Student: What is the starting design, and how does it sit on its target?

The target is excisionase from Enterobacterales: MSQVIFNEEWIVEAKLTERTGLSSGQIKSYRLKSWVNGIHFKYVTADGRTESEKGLAWYNYPKINHFIKDA

The binder is an antibody Fv, with each chain numbered sequentially: VH: QVQLVQSGAEVKKPGSSVKVSCKASGGSIRNHATSWVRQAPGQGLEWMGGIYPKYDATNYAQKFQGRVTITADESTSTAYMELSSLRSEDTAVYYCARLDLQYDPSEDRRTKKLDIWGQGTTVTVSS VL: QSALTQPASVSASPGQSITISCTGTSSNIGGNNYISWYQQHPGKAPKLLIFDVSNRPSGVSHRFSGSKSGNTASLTISGLQAEDEADYYCASLGEGSEAVFGTGTKVTVL

Tutor: Heavy CDR-H2 lies against target Val36, Ile39 and His40, and CDR-H3 covers target Leu32 and Lys33. The light chain reaches target Asn37, Gly38 and Glu51. The structures here are models, and every effect on binding is a prediction, not a measurement.

Student: The first round is heavy Tyr55Val + light Ser27His. What do the original residues touch?

Tutor: Heavy Tyr55 packs against target Val36, Ile39 and His40, with a backbone hydrogen bond to Lys63. Light Ser27 rests on target Glu51. Predicted binding is weaker, and no reliable pose emerges. Valine may be too short to replace the ring, though either replacement could be responsible.

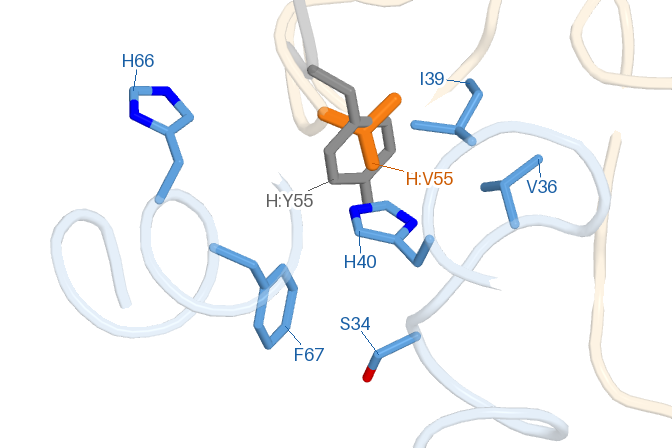
Heavy Tyr55Val near target Val36, Ile39 and His40, with the old side chain gray, the new one orange and target residues blue. Only one of the repeated predictions is pictured each time, with dashes for its possible hydrogen bonds; only those that persist from model to model count as bonds in the text.

Student: What about light Asn33Ser?

Tutor: This CDR-L1 asparagine has no steady target contact. Computed binding is about the same, although the variant's placement is uncertain.

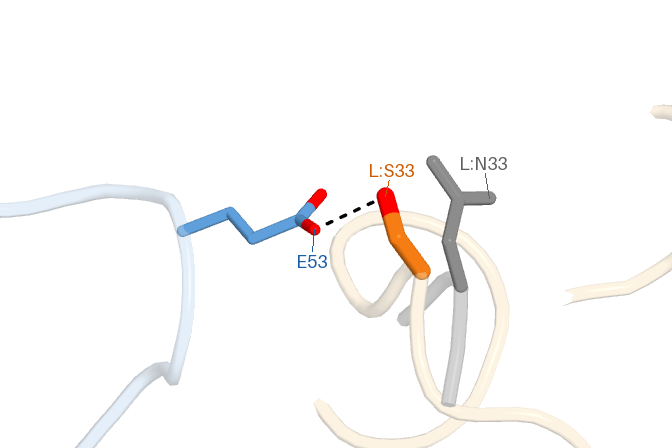
Light Asn33Ser beside target Glu53.

Student: And heavy Tyr55Ile + heavy Arg110Ile?

Tutor: Tyr55 covers the Val36 and Ile39 patch of the target, while Arg110 lies on target Leu32 and Lys33 and hydrogen-bonds to the Trp35 backbone. The calculation disfavors the pair and gives no dependable pose. Isoleucine offers neither a broad ring nor a side-chain hydrogen-bond donor, so both losses may matter.

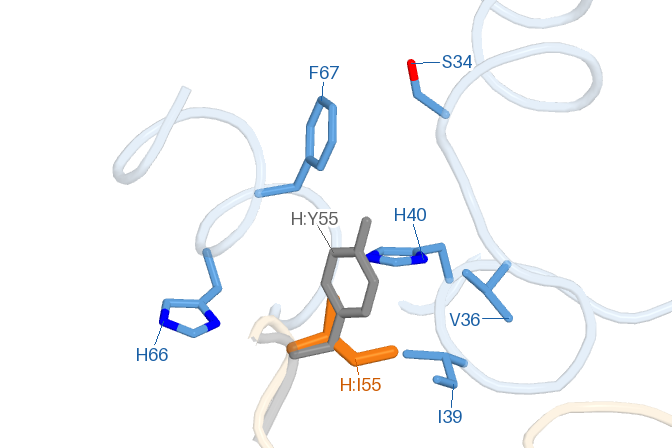
Heavy Tyr55Ile, overlaid on the earlier pose, near target Val36, Ile39 and His40.

Student: What does light Gly96Asn do?

Tutor: In CDR-L3, Gly96 makes a backbone-to-backbone hydrogen bond with target Asn37. The replacement is expected to help and becomes the running best. Asparagine keeps that bond and also packs against target Ile39, which probably explains the gain.

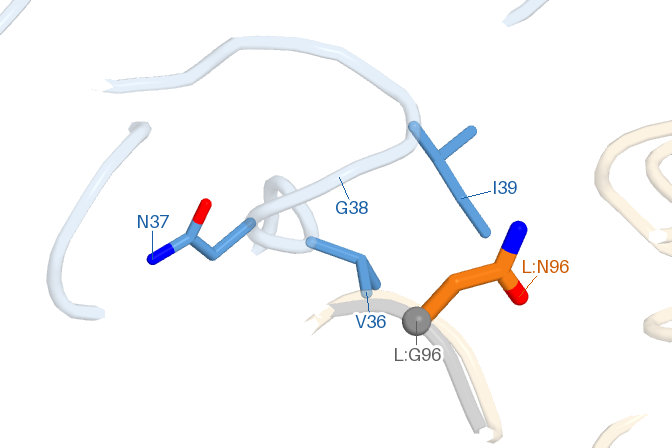
Light Gly96Asn beside target Asn37, Gly38 and Ile39.

Student: Next is heavy Arg30Thr + heavy Ala57Leu.

Tutor: Arg30, in CDR-H1, forms a salt bridge with target Asp70, and Ala57 sits against target Ile39. Computed binding goes down sharply, with no trustworthy pose. Threonine cannot make the bridge, and leucine may crowd a tight spot.

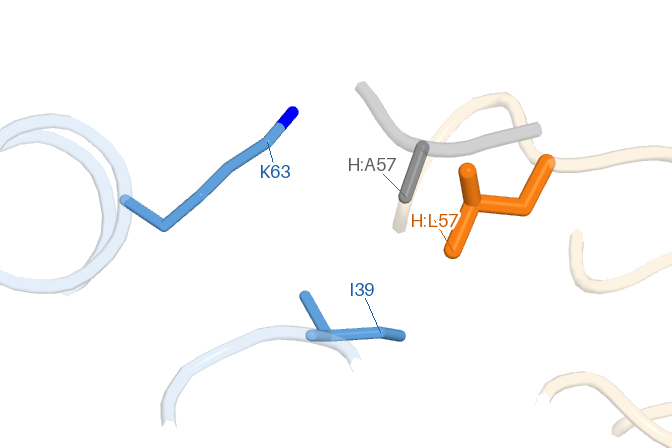
Heavy Ala57Leu near target Ile39 and Lys63.

Student: How about heavy Tyr55Ala + light Glu95Phe?

Tutor: Besides the tyrosine's packing, this involves Glu95, which lies against target Asn37 and Gly38. The variant is much less likely to bind, by the model, and its position is unresolved. Alanine removes the ring, while phenylalanine may suit that polar loop poorly.

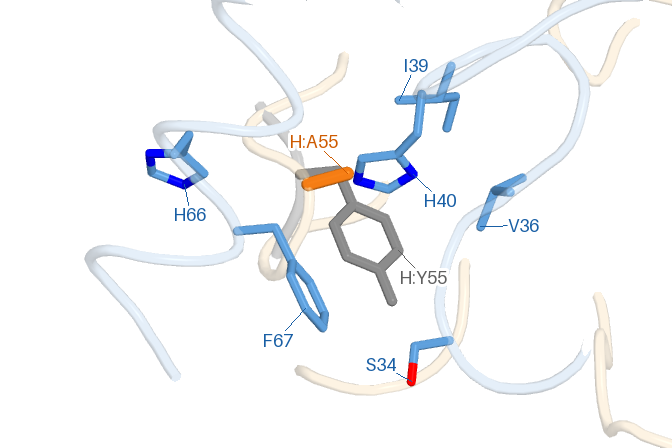
Heavy Tyr55Ala near target Val36, Ile39 and His40.

Student: And heavy Tyr52Pro + heavy Arg109Asp?

Tutor: Tyr52 packs on target Val36 and Ile39, whereas Arg109 only grazes target Leu32. The pair is strongly disfavored by the calculation and has no settled pose. Proline could both remove packing and distort CDR-H2, but the charge reversal may contribute.

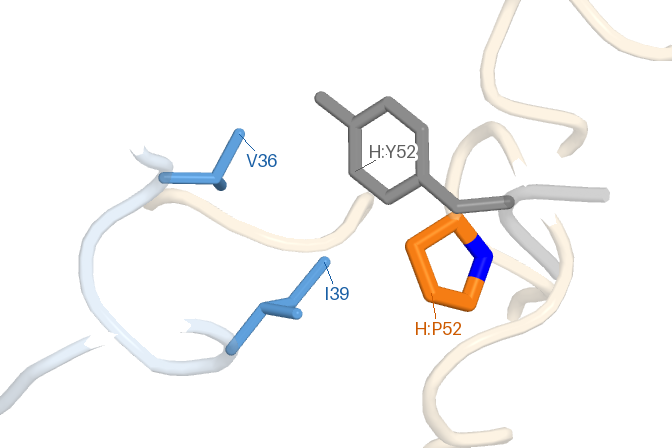
Heavy Tyr52Pro, overlaid on the earlier pose, beside target Val36 and Ile39.

Student: What happens with heavy Tyr52Asn alone?

Tutor: It replaces the same ring on target Val36 and Ile39. Predicted binding is far weaker, and the model cannot place the binder reliably. This single replacement suggests that a small polar side chain cannot cover those hydrophobic residues.

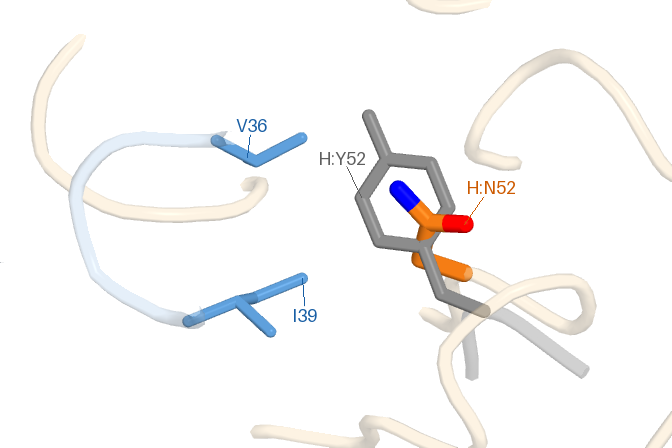
Heavy Tyr52Asn beside target Val36 and Ile39.

Student: Then heavy Tyr55Ile + light Glu95Asp?

Tutor: The tyrosine lies on target Val36, Ile39 and His40, and the glutamate on target Asn37 and Gly38. This is expected to hurt badly, and the pose is uncertain. Both new side chains are shorter, so lost reach is plausible at either site.

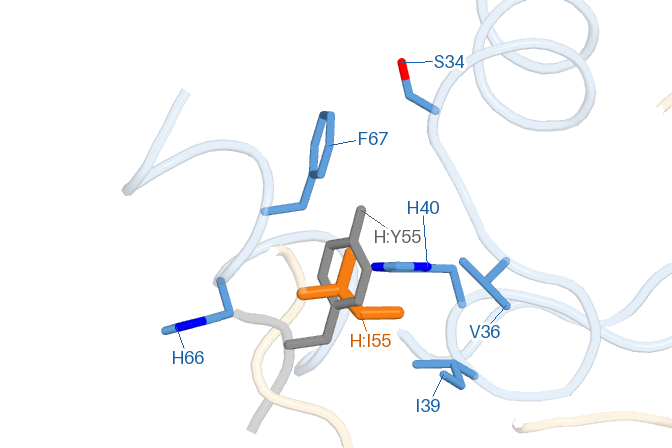
Heavy Tyr55Ile near target Val36, Ile39 and His40.

Student: What of heavy Tyr52Leu + light Glu95Leu?

Tutor: Together, the old residues span the target loop from Val36 to Ile39. Computed binding drops steeply, leaving no convincing pose. Hydrophobicity alone may not substitute for the ring, although losing the glutamate confounds that reading.

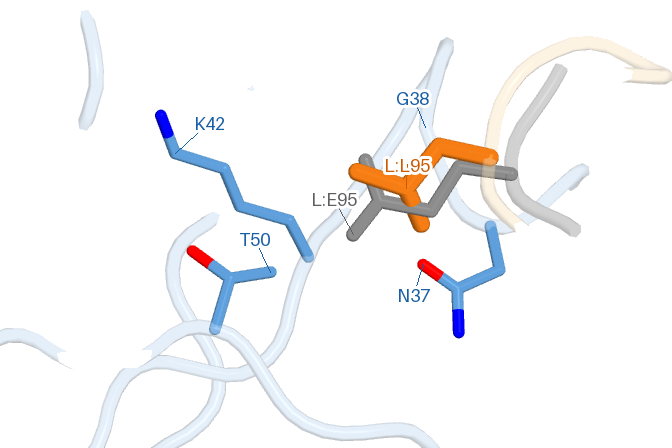
Light Glu95Leu near target Asn37, Gly38, Lys42 and Thr50.

Student: And light Tyr34Lys + light Glu98Lys?

Tutor: Neither original residue touches the target consistently. The calculation favors the pair, making it the running best. The lysines make no steady contact either, but heavy Asp108 gains a salt bridge to target Lys28, and light Gly31 a backbone hydrogen bond to target Ser52. Heavy Tyr55 and Asp56 lose their bonds to target Lys63. Added positive charge may suit the target's acidic Glu51 and Glu53, though direct contacts do not show why it helps.

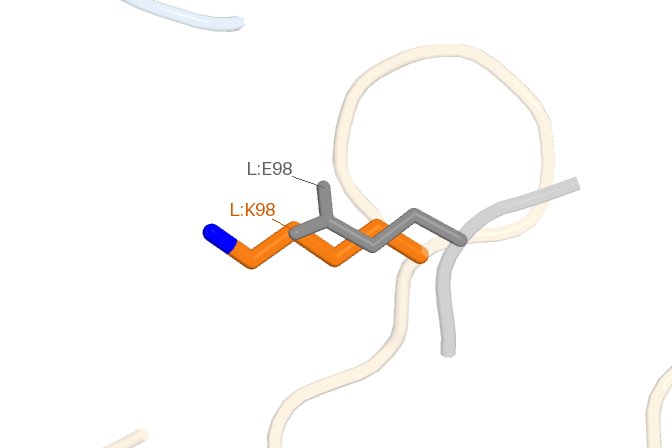
Light Glu98Lys, with no target residue close enough to draw.

Student: Next comes heavy Asp108Gln + light Glu95His.

Tutor: Asp108 holds that bridge to target Lys28. Glu95 lies on target Asn37 and Gly38, near the like-charged Glu51. Predicted binding is weaker. Histidine packs on target Gly38, Lys42 and Thr50 and bonds to the Thr50 backbone, but glutamine merely brushes target Leu32. Heavy Arg110 also loses bonds to the target's Arg31 and Leu32 backbone. These losses may outweigh the histidine's contacts.

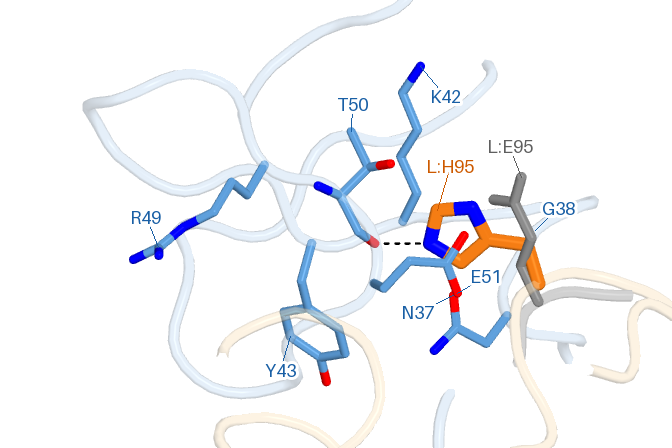
Light Glu95His near target Gly38, Lys42, Thr50 and Glu51.

Student: And heavy Asp108Gly by itself?

Tutor: Again the old residue pairs with target Lys28. Computed binding goes down. Glycine scarcely reaches target Leu32, and although the bonds to target Lys63 return, heavy Arg110 loses the same two backbone bonds. Both replacements at 108 remove the charge, which suggests the salt bridge matters.

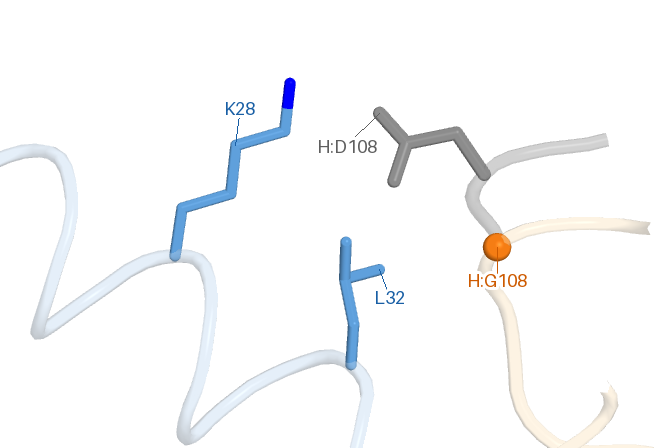
Heavy Asp108Gly near target Lys28 and Leu32.

Student: What about heavy Arg109Leu + light Gly30Ser?

Tutor: They make only glancing contact, with target Leu32 and Lys54 respectively. Predicted binding is essentially unchanged, so the running best stays. Heavy Tyr55 adds contact with target Phe67, but both new residues remain marginal, probably explaining the tolerance.

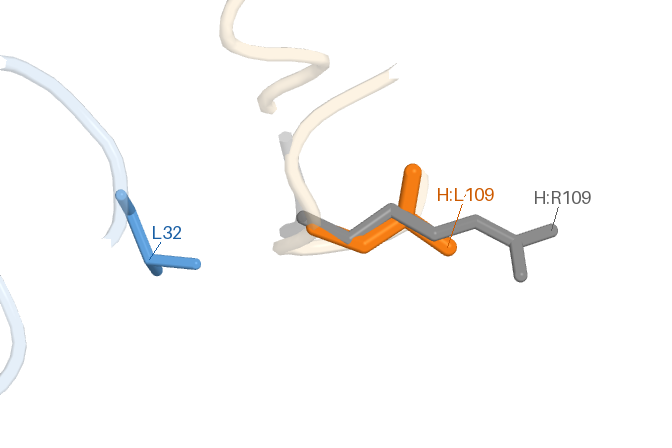
Heavy Arg109Leu beside target Leu32.

Student: And heavy Gln102Gly + light Asn33Ser?

Tutor: Neither has a stable target contact. This variant is more likely to bind, by the model, and becomes the running best. Ser33 hydrogen-bonds to target Glu53 through both backbone and side chain, while Gly102 skims target Leu32. Light Glu95 gains a bond to target Thr50, and light Asn96 trades its Ile39 packing for a bond to the target's Gly38 backbone. The serine alone made little difference in an earlier design, so the gain may depend on the glycine or the surrounding changes.

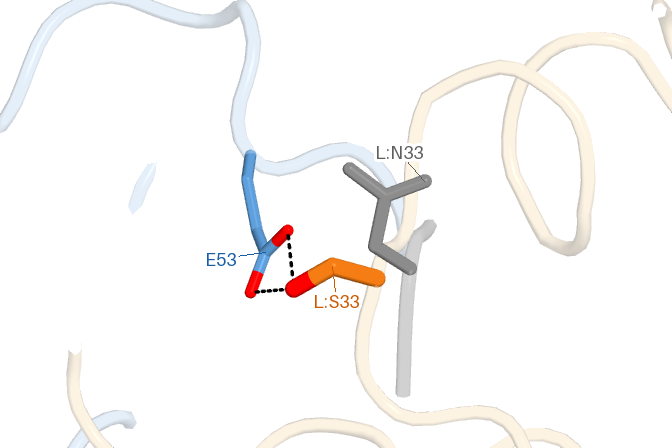
Light Asn33Ser beside target Glu53.

Student: How does heavy Tyr55Arg + light Gly31Thr fare?

Tutor: Tyr55 still covers target Val36, Ile39 and His40, and Gly31 shares a backbone hydrogen bond with target Glu53. The calculation strongly disfavors the pair, with no clear pose. Arginine puts charge on a largely hydrophobic patch, and threonine may restrict a backbone shape that glycine allows.

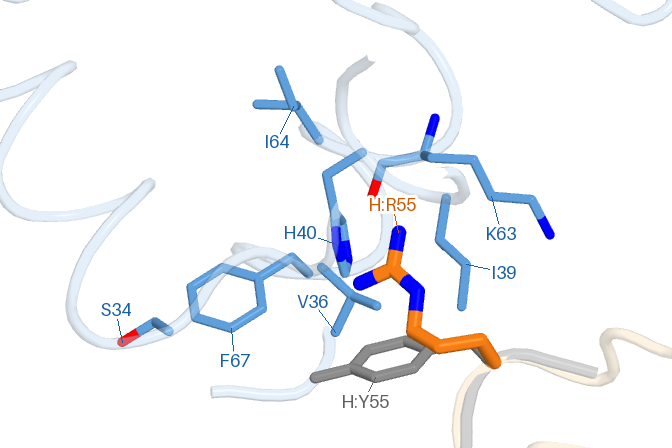
Heavy Tyr55Arg, overlaid on the earlier pose, near target Val36, Ile39, His40 and Lys63.

Student: And light Ser27His + light Ser33Asn?

Tutor: Ser27 rests on target Glu51, and Ser33 bonds to target Glu53. Predicted binding is stronger, and this becomes the running best. His27 packs on target Thr45 and Arg49 and hydrogen-bonds to Asp47. The restored Asn33 keeps only the backbone bond to Glu53, and light Asn96 loses target Gly38. Histidine's longer reach is a plausible cause, though it is not isolated here.

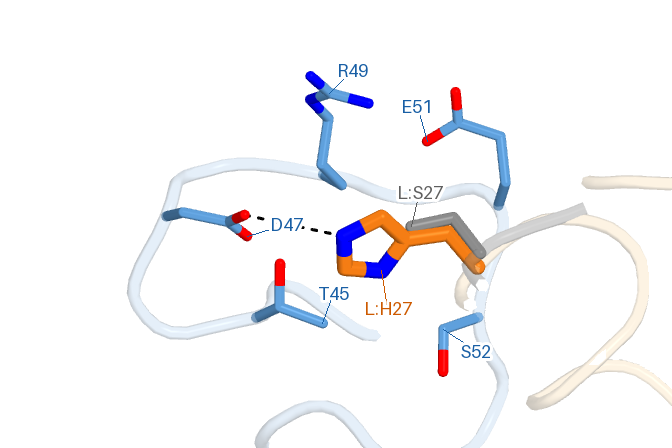
Light Ser27His near target Thr45, Asp47, Arg49 and Glu51.

Student: What about heavy Tyr52Phe + heavy Ala57Leu?

Tutor: Both old residues touch target Ile39, and Tyr52 also touches Val36. Computed binding goes down greatly. Phenylalanine keeps only Val36, while leucine stays on Ile39. The bulkier leucine may displace the ring, or the missing hydroxyl may matter.

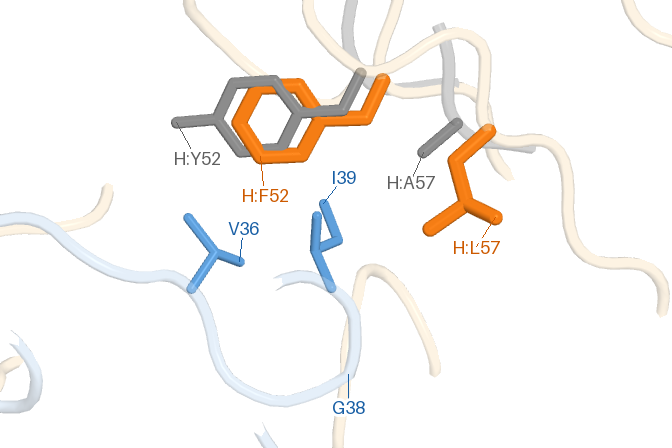
Heavy Tyr52Phe + heavy Ala57Leu near target Val36, Gly38 and Ile39.

Student: Which design comes out best overall?

Tutor: It carries heavy Gln102Gly and light Ser27His + Tyr34Lys + Gly96Asn + Glu98Lys. Its predicted binding is far stronger than the start's, and its modeled interface is confident, with light Lys34 now forming a salt bridge to target Glu53.

Its sequences are: VH: QVQLVQSGAEVKKPGSSVKVSCKASGGSIRNHATSWVRQAPGQGLEWMGGIYPKYDATNYAQKFQGRVTITADESTSTAYMELSSLRSEDTAVYYCARLDLGYDPSEDRRTKKLDIWGQGTTVTVSS VL: QSALTQPASVSASPGQSITISCTGTSHNIGGNNKISWYQQHPGKAPKLLIFDVSNRPSGVSHRFSGSKSGNTASLTISGLQAEDEADYYCASLGENSKAVFGTGTKVTVL

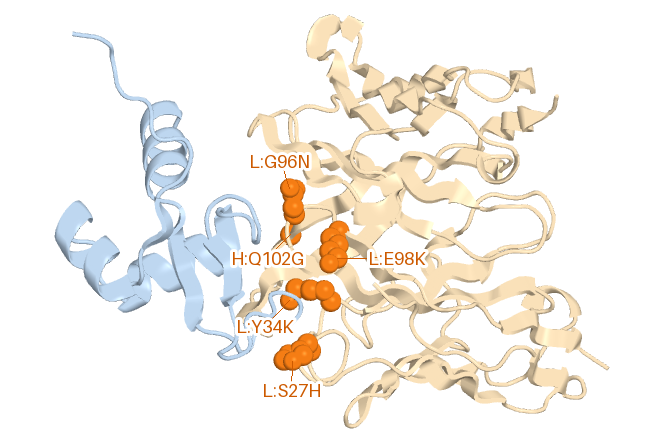
The final complex, with the target pale blue, the binder pale orange and side chains that differ from the start as orange spheres.

Student: So what does this target want from a binder?

Tutor: The predictions favor tyrosines at heavy 52 and 55 and a small residue at heavy 57, covering the target's Val36, Ile39 and His40. In CDR-H3, they favor an acid at 108 for target Lys28, hydrophobic packing from Leu101 and Tyr103, and Arg110 bonding to the target backbone.

On the light chain, they favor Asn96 and Glu95 by target Asn37, His27 reaching toward target Asp47, and Gly31, Asn33 and Lys34 around target Glu53. Heavy 109 and light 30 appear more tolerant.

They argue against removing the ring at heavy 52 or the charge at heavy 108. Every variant replacing heavy Tyr55, heavy Ala57 or light Glu95 also has weaker predicted binding, although those changes always come with another replacement, so their individual costs remain uncertain.